# Mutations in a minibinder against a Curtobacterium MmcQ/YjbR family protein

The target is an MmcQ/YjbR family DNA-binding protein from Curtobacterium.

Target sequence: MDGTTLHTIVARTAMALPAVTETQPFGEGTDVYKVVDKMFAMNAELRGVAIVNLKCAPPHGAALVRDHPEITPGWHMDKRHWITLSPGEGIDEQMVEDLVANAWDLVVAGLPRARRPYDPGRGAGPA

Starting binder sequence: ENFGLFDYLFEKVFPRMDRGDRREARRIRRRFERAYNADDSDELDRVMDEFMEFASEVRERRRRQ

In silico complex, binder last:
């Protein structure tokens, strides 16, 4: 998967989730995705290479890093709770979609129950 | 020493910062550095949120001019 495709899938998947906003706090080339004002994903470019930072549970992140050369501990973020995706053949659309949705879920699960976004198609149903 | 993503993002906003903005950004960077060295996950999240708000405010103020 190339970098443009990676960023497109992340953006599309994130914006389809409830209560998500997209902003460019640092200007063009960096897109930040938040749910209820908490970041769960970031599209960025480092030295001309597209990357994606995603919130991830530490055991899951450790397994991903172990099994995928394209996935590393969060690039200069909390390395325990973030992963960085780089373009590569070991990354596919379904995996990226699942990781983005998982990042949203993790941030939402950390919110007080009363503040969690309503999602009738995503709540207790699928997953 | 070098917080690659933080420093990269700082450089993107730096041309829009006045002297006071640059002092504030350096204070935020030092807080990030301390949290990173202490492996303090909650503080790292808080500092990154504050950095994003700061960067947005600097950029928005410059756009009005």
């Amino acid at each position: 998967m190339d970098g443009t495709t990676l960023h497109t899938i992340v953006a599309r998947t994130a914006m389809a989730l409830p209560a998500v906003t997209e902003t460019q706090p640092f200007g063009e080339g960096t897109d930040v995705y938040k749910v209820v004002d908490k970041m769960f994903a970031m599209n960025a470019e480092l030295r001309g290479v597209a990357i994606v930072n995603l919130k991830c549970a530490p055991p899951h992140g450790a397994a991903l890093v172990r099994d995928h050369p394209e996935i590393t501990p969060g690039w200069h973020m909390d390395k325990r709770h973030w992963i960085t995706l780089s373009p590569g053949e070991g990354i596919d659309e379904q995996m990226v979609e699942d990781l983005v949705a998982n990042a949203w879920d993790l941030v939402v699960a950390g919110l007080p129950r009363a503040r969690r976004p309503y999602d009738p198609g995503r709540g207790a149903g699928p997953a | 020493e070098n917080f690659g993503l933080f420093d990269y993002l700082f450089e993107k906003v730096f041309p829009r910062m006045d002297r006071g903005d640059r002092r504030e950004a350096r204070r935020i960077r030092r807080r990030f550095e301390r949290a990173y060295n202490a492996d303090d996950s909650d503080e790292l999240d808080r500092v990154m949120d504050e950095f994003m708000e700061f960067a947005s405010e600097v950029r928005e103020r410059r756009r009005r001019q």

All structures and effects described here are predictions from a structural model and have not been verified by experiment.

## K12->L and A55->L

Mutating K12->L and A55->L in the starting binder, the first parent, sharply reduces predicted binding. In the parent, K12 in helix 1 and A55 in helix 3 both rest against target F26, and K12 hydrogen-bonds to the backbone of target E28. The mutant has no reliable pose. Leucine cannot make that side-chain bond and may crowd position 55, but the two effects cannot be separated.

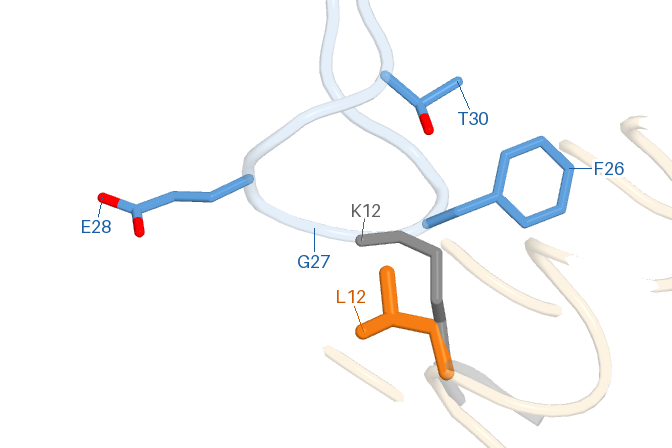
K12->L near target F26, G27, E28 and T30, with the mutant laid onto the parent's pose (old side chain gray, new orange, target residues blue). The close-ups each come from a single predicted structure, whose polar contacts are dashed; some don't hold up in repeat predictions, and the text doesn't count them.

## Y8->W

With Y8->W in helix 1, predicted binding is essentially unchanged. Tyrosine packs against target E45 and L46 and hydrogen-bonds to the E45 backbone. Tryptophan gives up that bond and lies against target A44 and L46, while binder contacts with target T30 and D78 lapse. The larger ring may offset these losses, but it is not retained.

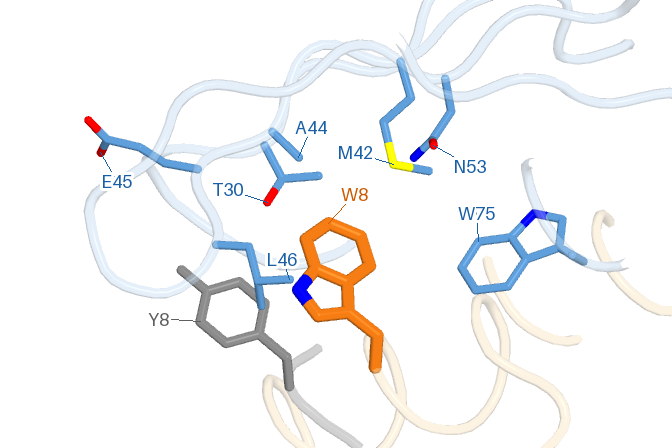
Y8->W with target M42, A44, E45, L46 and W75.

## G4->S

G4->S makes no appreciable difference to the modelled interaction. Glycine, in the binder's N-terminal loop, only grazes target W75 and H76. Serine rests against H76, a contact apparently too small to matter, and the parent is kept.

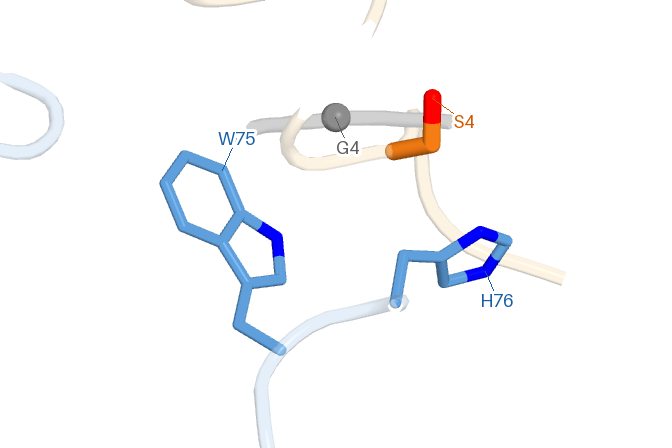
G4->S beside target W75 and H76.

## L5->I, M52->A and S56->L

Together, L5->I, M52->A and S56->L improve predicted binding, and this mutant becomes the parent. In helix 1, position 5 keeps target W75 and exchanges M77 for M42. In helix 3, M52 reaches target P25, F26, V32, K34 and M39, whereas alanine touches only P25 and F26. S56 hardly meets target P25, but leucine covers both it and T23.

Binder D49 also gains a hydrogen bond to the target M39 backbone, though a few contacts elsewhere disappear. A smaller residue at 52 may let the helix settle while leucine adds nonpolar contact, but no single mutation can be credited.

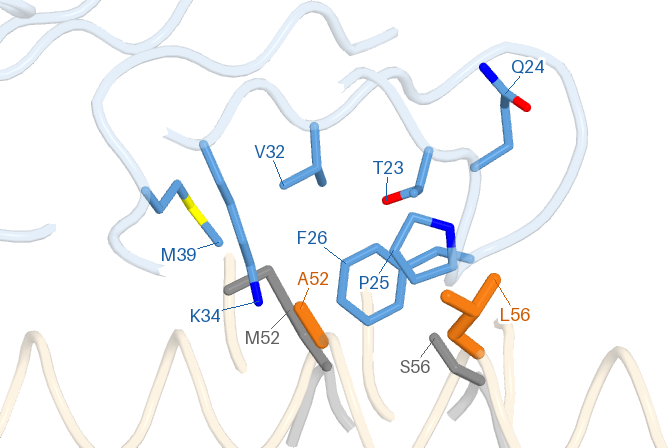
M52->A and S56->L with target T23, P25, F26, V32, K34 and M39.

## A55->Y

A55->Y makes the modelled interaction much weaker. Like alanine, tyrosine contacts target P25 and F26, but binder D49 and R59 no longer pack against target K38 and G27, respectively. The bulky ring probably displaces helix 3, which would also fit the earlier mutant with leucine here. Alanine stays.

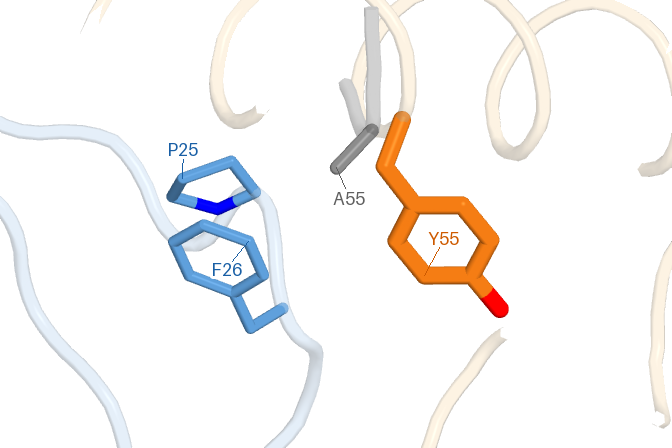
A55->Y against target P25 and F26.

## D45->P and A52->E

The helix 3 pair D45->P and A52->E is expected to reduce affinity greatly and is discarded. Binder D45 forms a salt bridge with target K55 and a hydrogen bond with target W82; proline makes no stable contact and may distort the helix. E52 regains the former methionine's contacts and pairs with target K34, but brings a charge beside nonpolar target V32 and M39. Binder D49 also loses its bond to the target M39 backbone. Either mutation could be responsible.

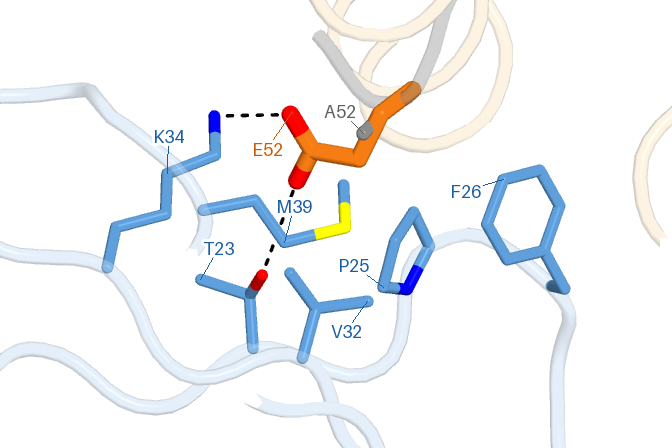
A52->E among target P25, F26, V32, K34 and M39.

## L56->I

After L56->I, predicted binding is reduced. Leucine spans target T23 and P25, whereas isoleucine touches only P25, and the salt bridge from binder D49 to target K38 is lost. Branching closer to the backbone likely shortens the reach and alters how helix 3 sits, so leucine is kept.

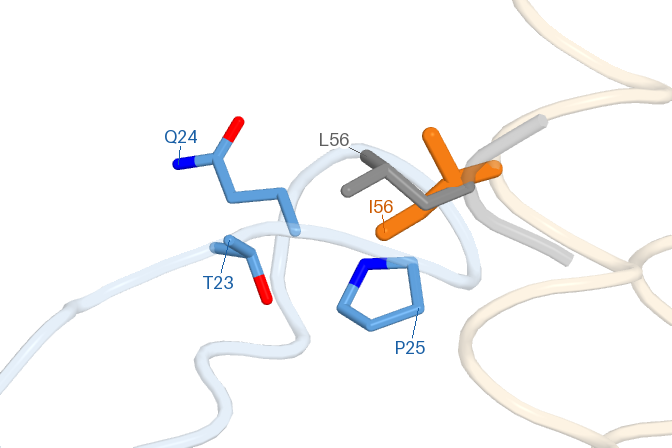
L56->I with target T23, Q24 and P25.

## Y8->L, D39->Y and L44->F

A mutant combining Y8->L, D39->Y and L44->F is far less likely to bind, by the model. L8 loses the backbone bond to target E45 and the packing on target L46. In the binder loop before helix 3, Y39 trades a salt bridge with target K79 for packing and a backbone hydrogen bond with target R80. Position 44 moves from target R80 to M77 and D78. The new aromatic contacts seemingly fail to repay the losses, and none of the three is retained.

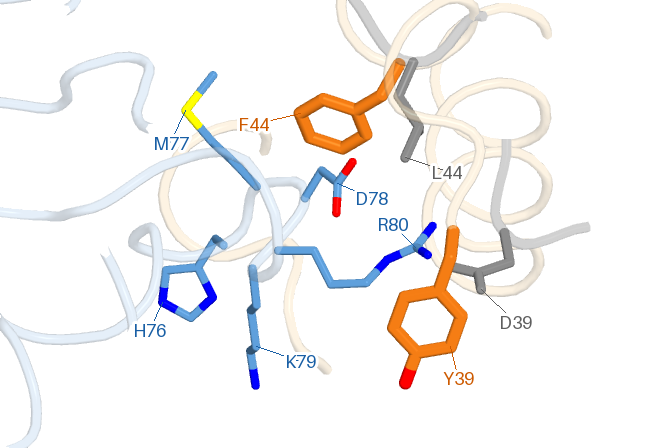
D39->Y and L44->F along target H76, M77, D78, K79 and R80.

## Y36->W

Y36->W in helix 2 is expected to enhance affinity, and the mutant becomes the parent. Tyrosine only brushes target R80, while tryptophan packs against target H76. Its broader ring plausibly bridges a gap to this target loop.

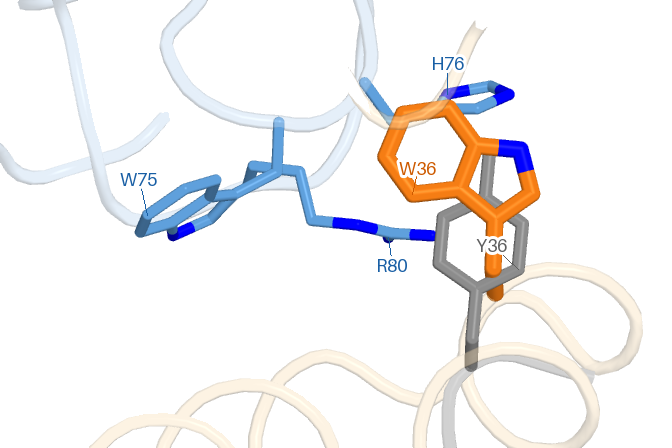
Y36->W near target W75, H76 and R80.

## M48->I and F51->H

For M48->I with F51->H, predicted binding falls steeply and no dependable pose emerges. In helix 3 of the parent, both residues contact target F26, and M48 also meets target M39. A shorter, branched side chain and a more polar ring probably suit this hydrophobic patch poorly. The parent stands.

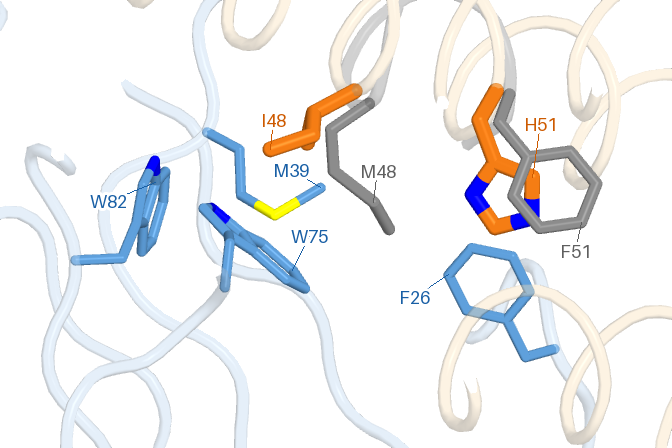
M48->I and F51->H near target F26, M39, W75 and W82, with the mutant laid onto the parent's pose.

## D39->E and R59->I

With D39->E and R59->I, the modelled interaction gets far weaker, leaving the pose uncertain. In the retained parent, D39 forms salt bridges with target K79 and R80. R59, late in helix 3, lies against target Q24 and G27 and hydrogen-bonds to the Q24 backbone. Glutamate preserves the charge but changes its reach, and isoleucine cannot supply arginine's bond; either could matter.

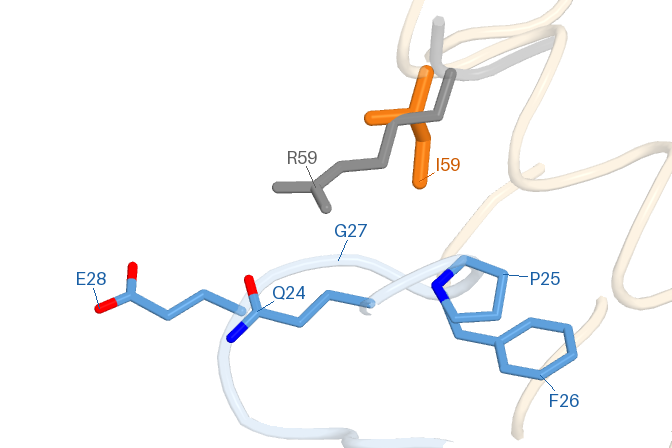
R59->I beside target Q24, P25, F26, G27 and E28.

## F51->L

F51->L alone greatly reduces predicted binding and is dropped. The parent's phenylalanine packs against target F26, whereas the mutant cannot be placed reliably. Since leucine is also hydrophobic, the size and flat shape of the ring appear important, whether for meeting target F26 or for supporting the binder's own helices.

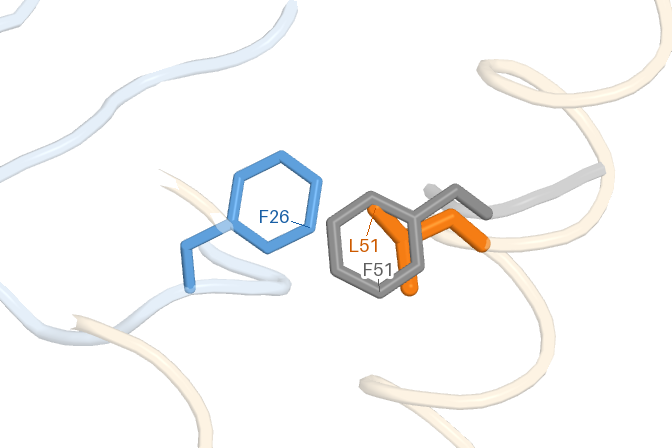
F51->L next to target F26.

## I5->L, W36->H and L44->M

The combination of I5->L, W36->H and L44->M leaves predicted binding about the same. L5 keeps target W75 and adds M42, H36 loses tryptophan's contact with target H76, and position 44 moves from target R80 to H76 and M77. Gains and losses may cancel, and the parent is not replaced.

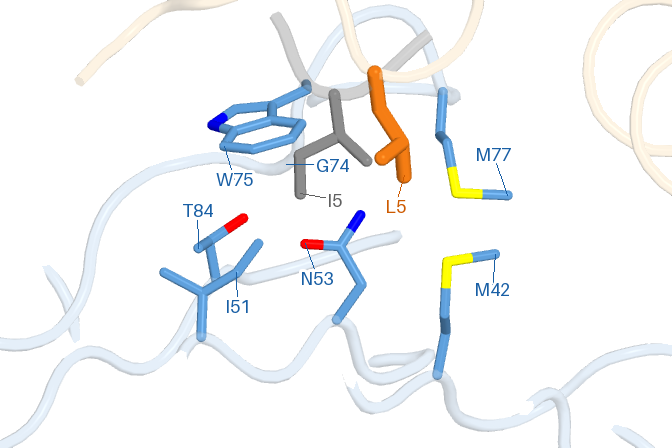
I5->L with target M42, N53, W75 and M77.

## F51->I and E53->L

Introducing F51->I and E53->L makes binding much less likely, by the model, and gives no trustworthy pose. The mutations remove the ring that meets target F26 and the helix 3 carboxylate that pairs with target K34. Losing the ring may suffice, given the result for leucine at 51, so the cost of losing the salt bridge is unknown. Neither is kept.

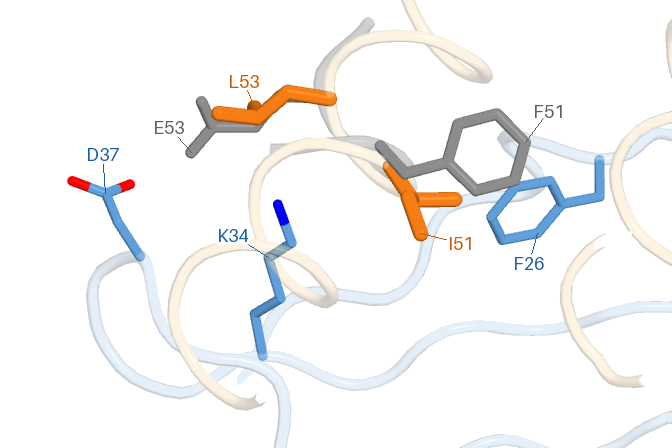
F51->I and E53->L near target F26, K34 and D37, with the mutant laid onto the parent's pose.

## I5->L, L9->V and K12->R

Three helix 1 mutations, I5->L, L9->V and K12->R, markedly weaken the modelled interaction and are set aside. L5 extends from target W75 to F26, M42 and H76, but the shorter V9 keeps only F26 and loses M42. K12 packs on target F26 and hydrogen-bonds to target T30 and the F26 and E28 backbones, while arginine makes no lasting contact. Positive charge alone may therefore be insufficient at 12, although valine could share the responsibility.

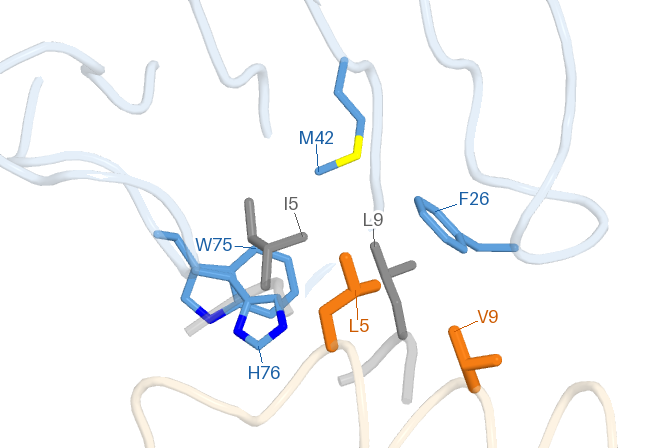
I5->L and L9->V with target F26, M42, W75 and H76, with the parent laid onto the mutant's pose.

## K12->G and R59->L

K12->G plus R59->L is expected to lower affinity severely, and the pose is unresolved. In the parent, which is kept, these residues hydrogen-bond to the target loop running from Q24 to T30. Neither replacement offers a side-chain donor, and glycine may also loosen helix 1.

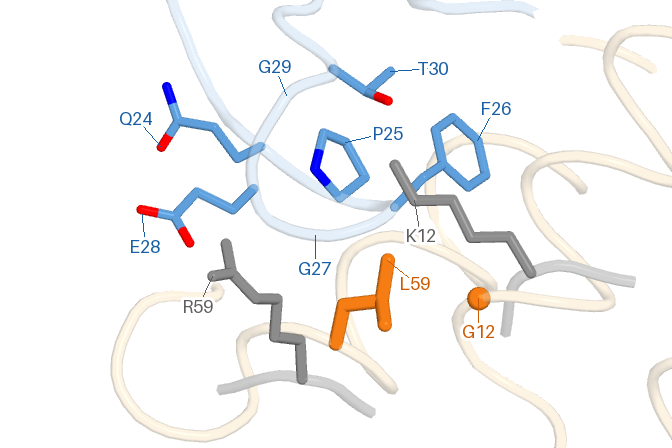
K12->G and R59->L around target residues Q24 to T30, with the mutant laid onto the parent's pose.

## Y8->W and F51->L

When Y8->W accompanies F51->L, predicted binding is greatly reduced. The binder shifts: position 8 leaves target E45 and L46 for F26, and binder K12 loses its bonds to the target F26 and E28 backbones. L51 still touches target F26, but the single mutants point to it as the likelier cause. The pair is not carried forward.

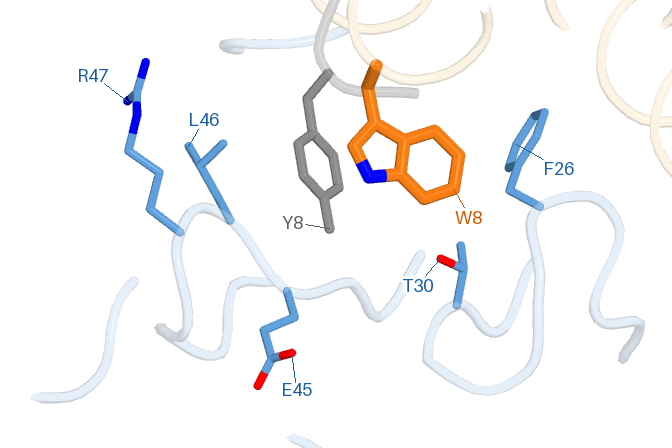
Y8->W with target F26, T30, E45, L46 and R47.

## L44->M and E53->D

L44->M and E53->D, both in helix 3, strengthen the modelled interaction and are retained. Position 44 moves from target R80 to D78, and the shorter D53 preserves the salt bridge with target K34. Binder I5 and Y8 gain contacts with target M77 and W75, respectively, while K12 stops packing on target F26. Flexible methionine may allow a closer fit, but neither mutation is tested alone.

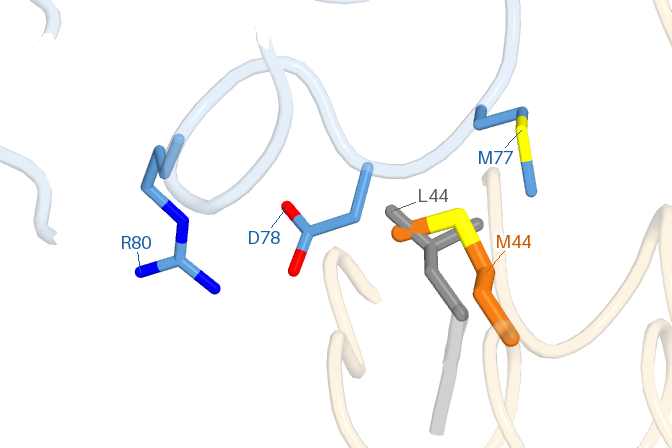
L44->M beside target M77, D78 and R80.

## Final design

This last mutant is the best overall, with a confidently modelled interface and much better predicted binding than the start. It carries L5->I, Y36->W, L44->M, M52->A, E53->D and S56->L.

Final binder sequence: ENFGIFDYLFEKVFPRMDRGDRREARRIRRRFERAWNADDSDEMDRVMDEFADFALEVRERRRRQ

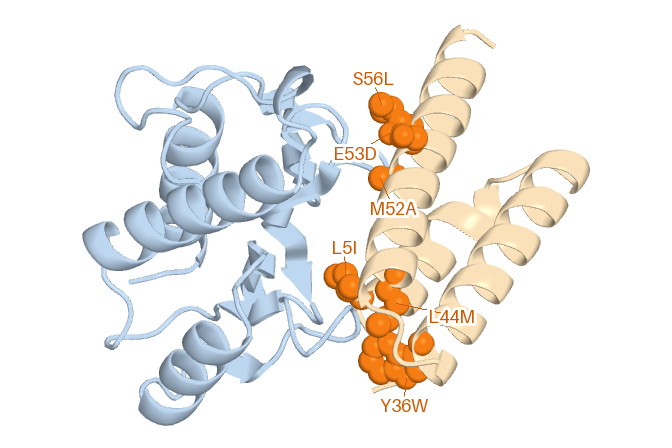
The final complex, with the target pale blue, the binder pale orange and side chains that differ from the start as orange spheres.

## What the predictions favor

The predictions favor a close hydrophobic fit around target P25 and F26, supplied by binder L9, V13, F51, A52, A55 and L56. The clearest preferences are phenylalanine at 51, a small residue at 55, and leucine over isoleucine at 56 to reach target T23. Binder I5, Y8 and M48 extend the contact across target M39, M42, L46, W75 and M77. Tryptophan at 36 suits target H76, and methionine at 44 rests on target D78.

Around this core, the model favors acidic binder residues facing basic target residues: D39 with R80, D45 with K55, D49 with K38 and D53 with K34. Binder K12 and R59 are also worth keeping, although they are only mutated alongside other residues and K12 has no firm contact in the final model. The predictions argue against bulk at 55 and loss of the ring at 51 and, less conclusively, against proline at 45, glutamate at 52 and nonpolar replacements for the charged residues at the rim.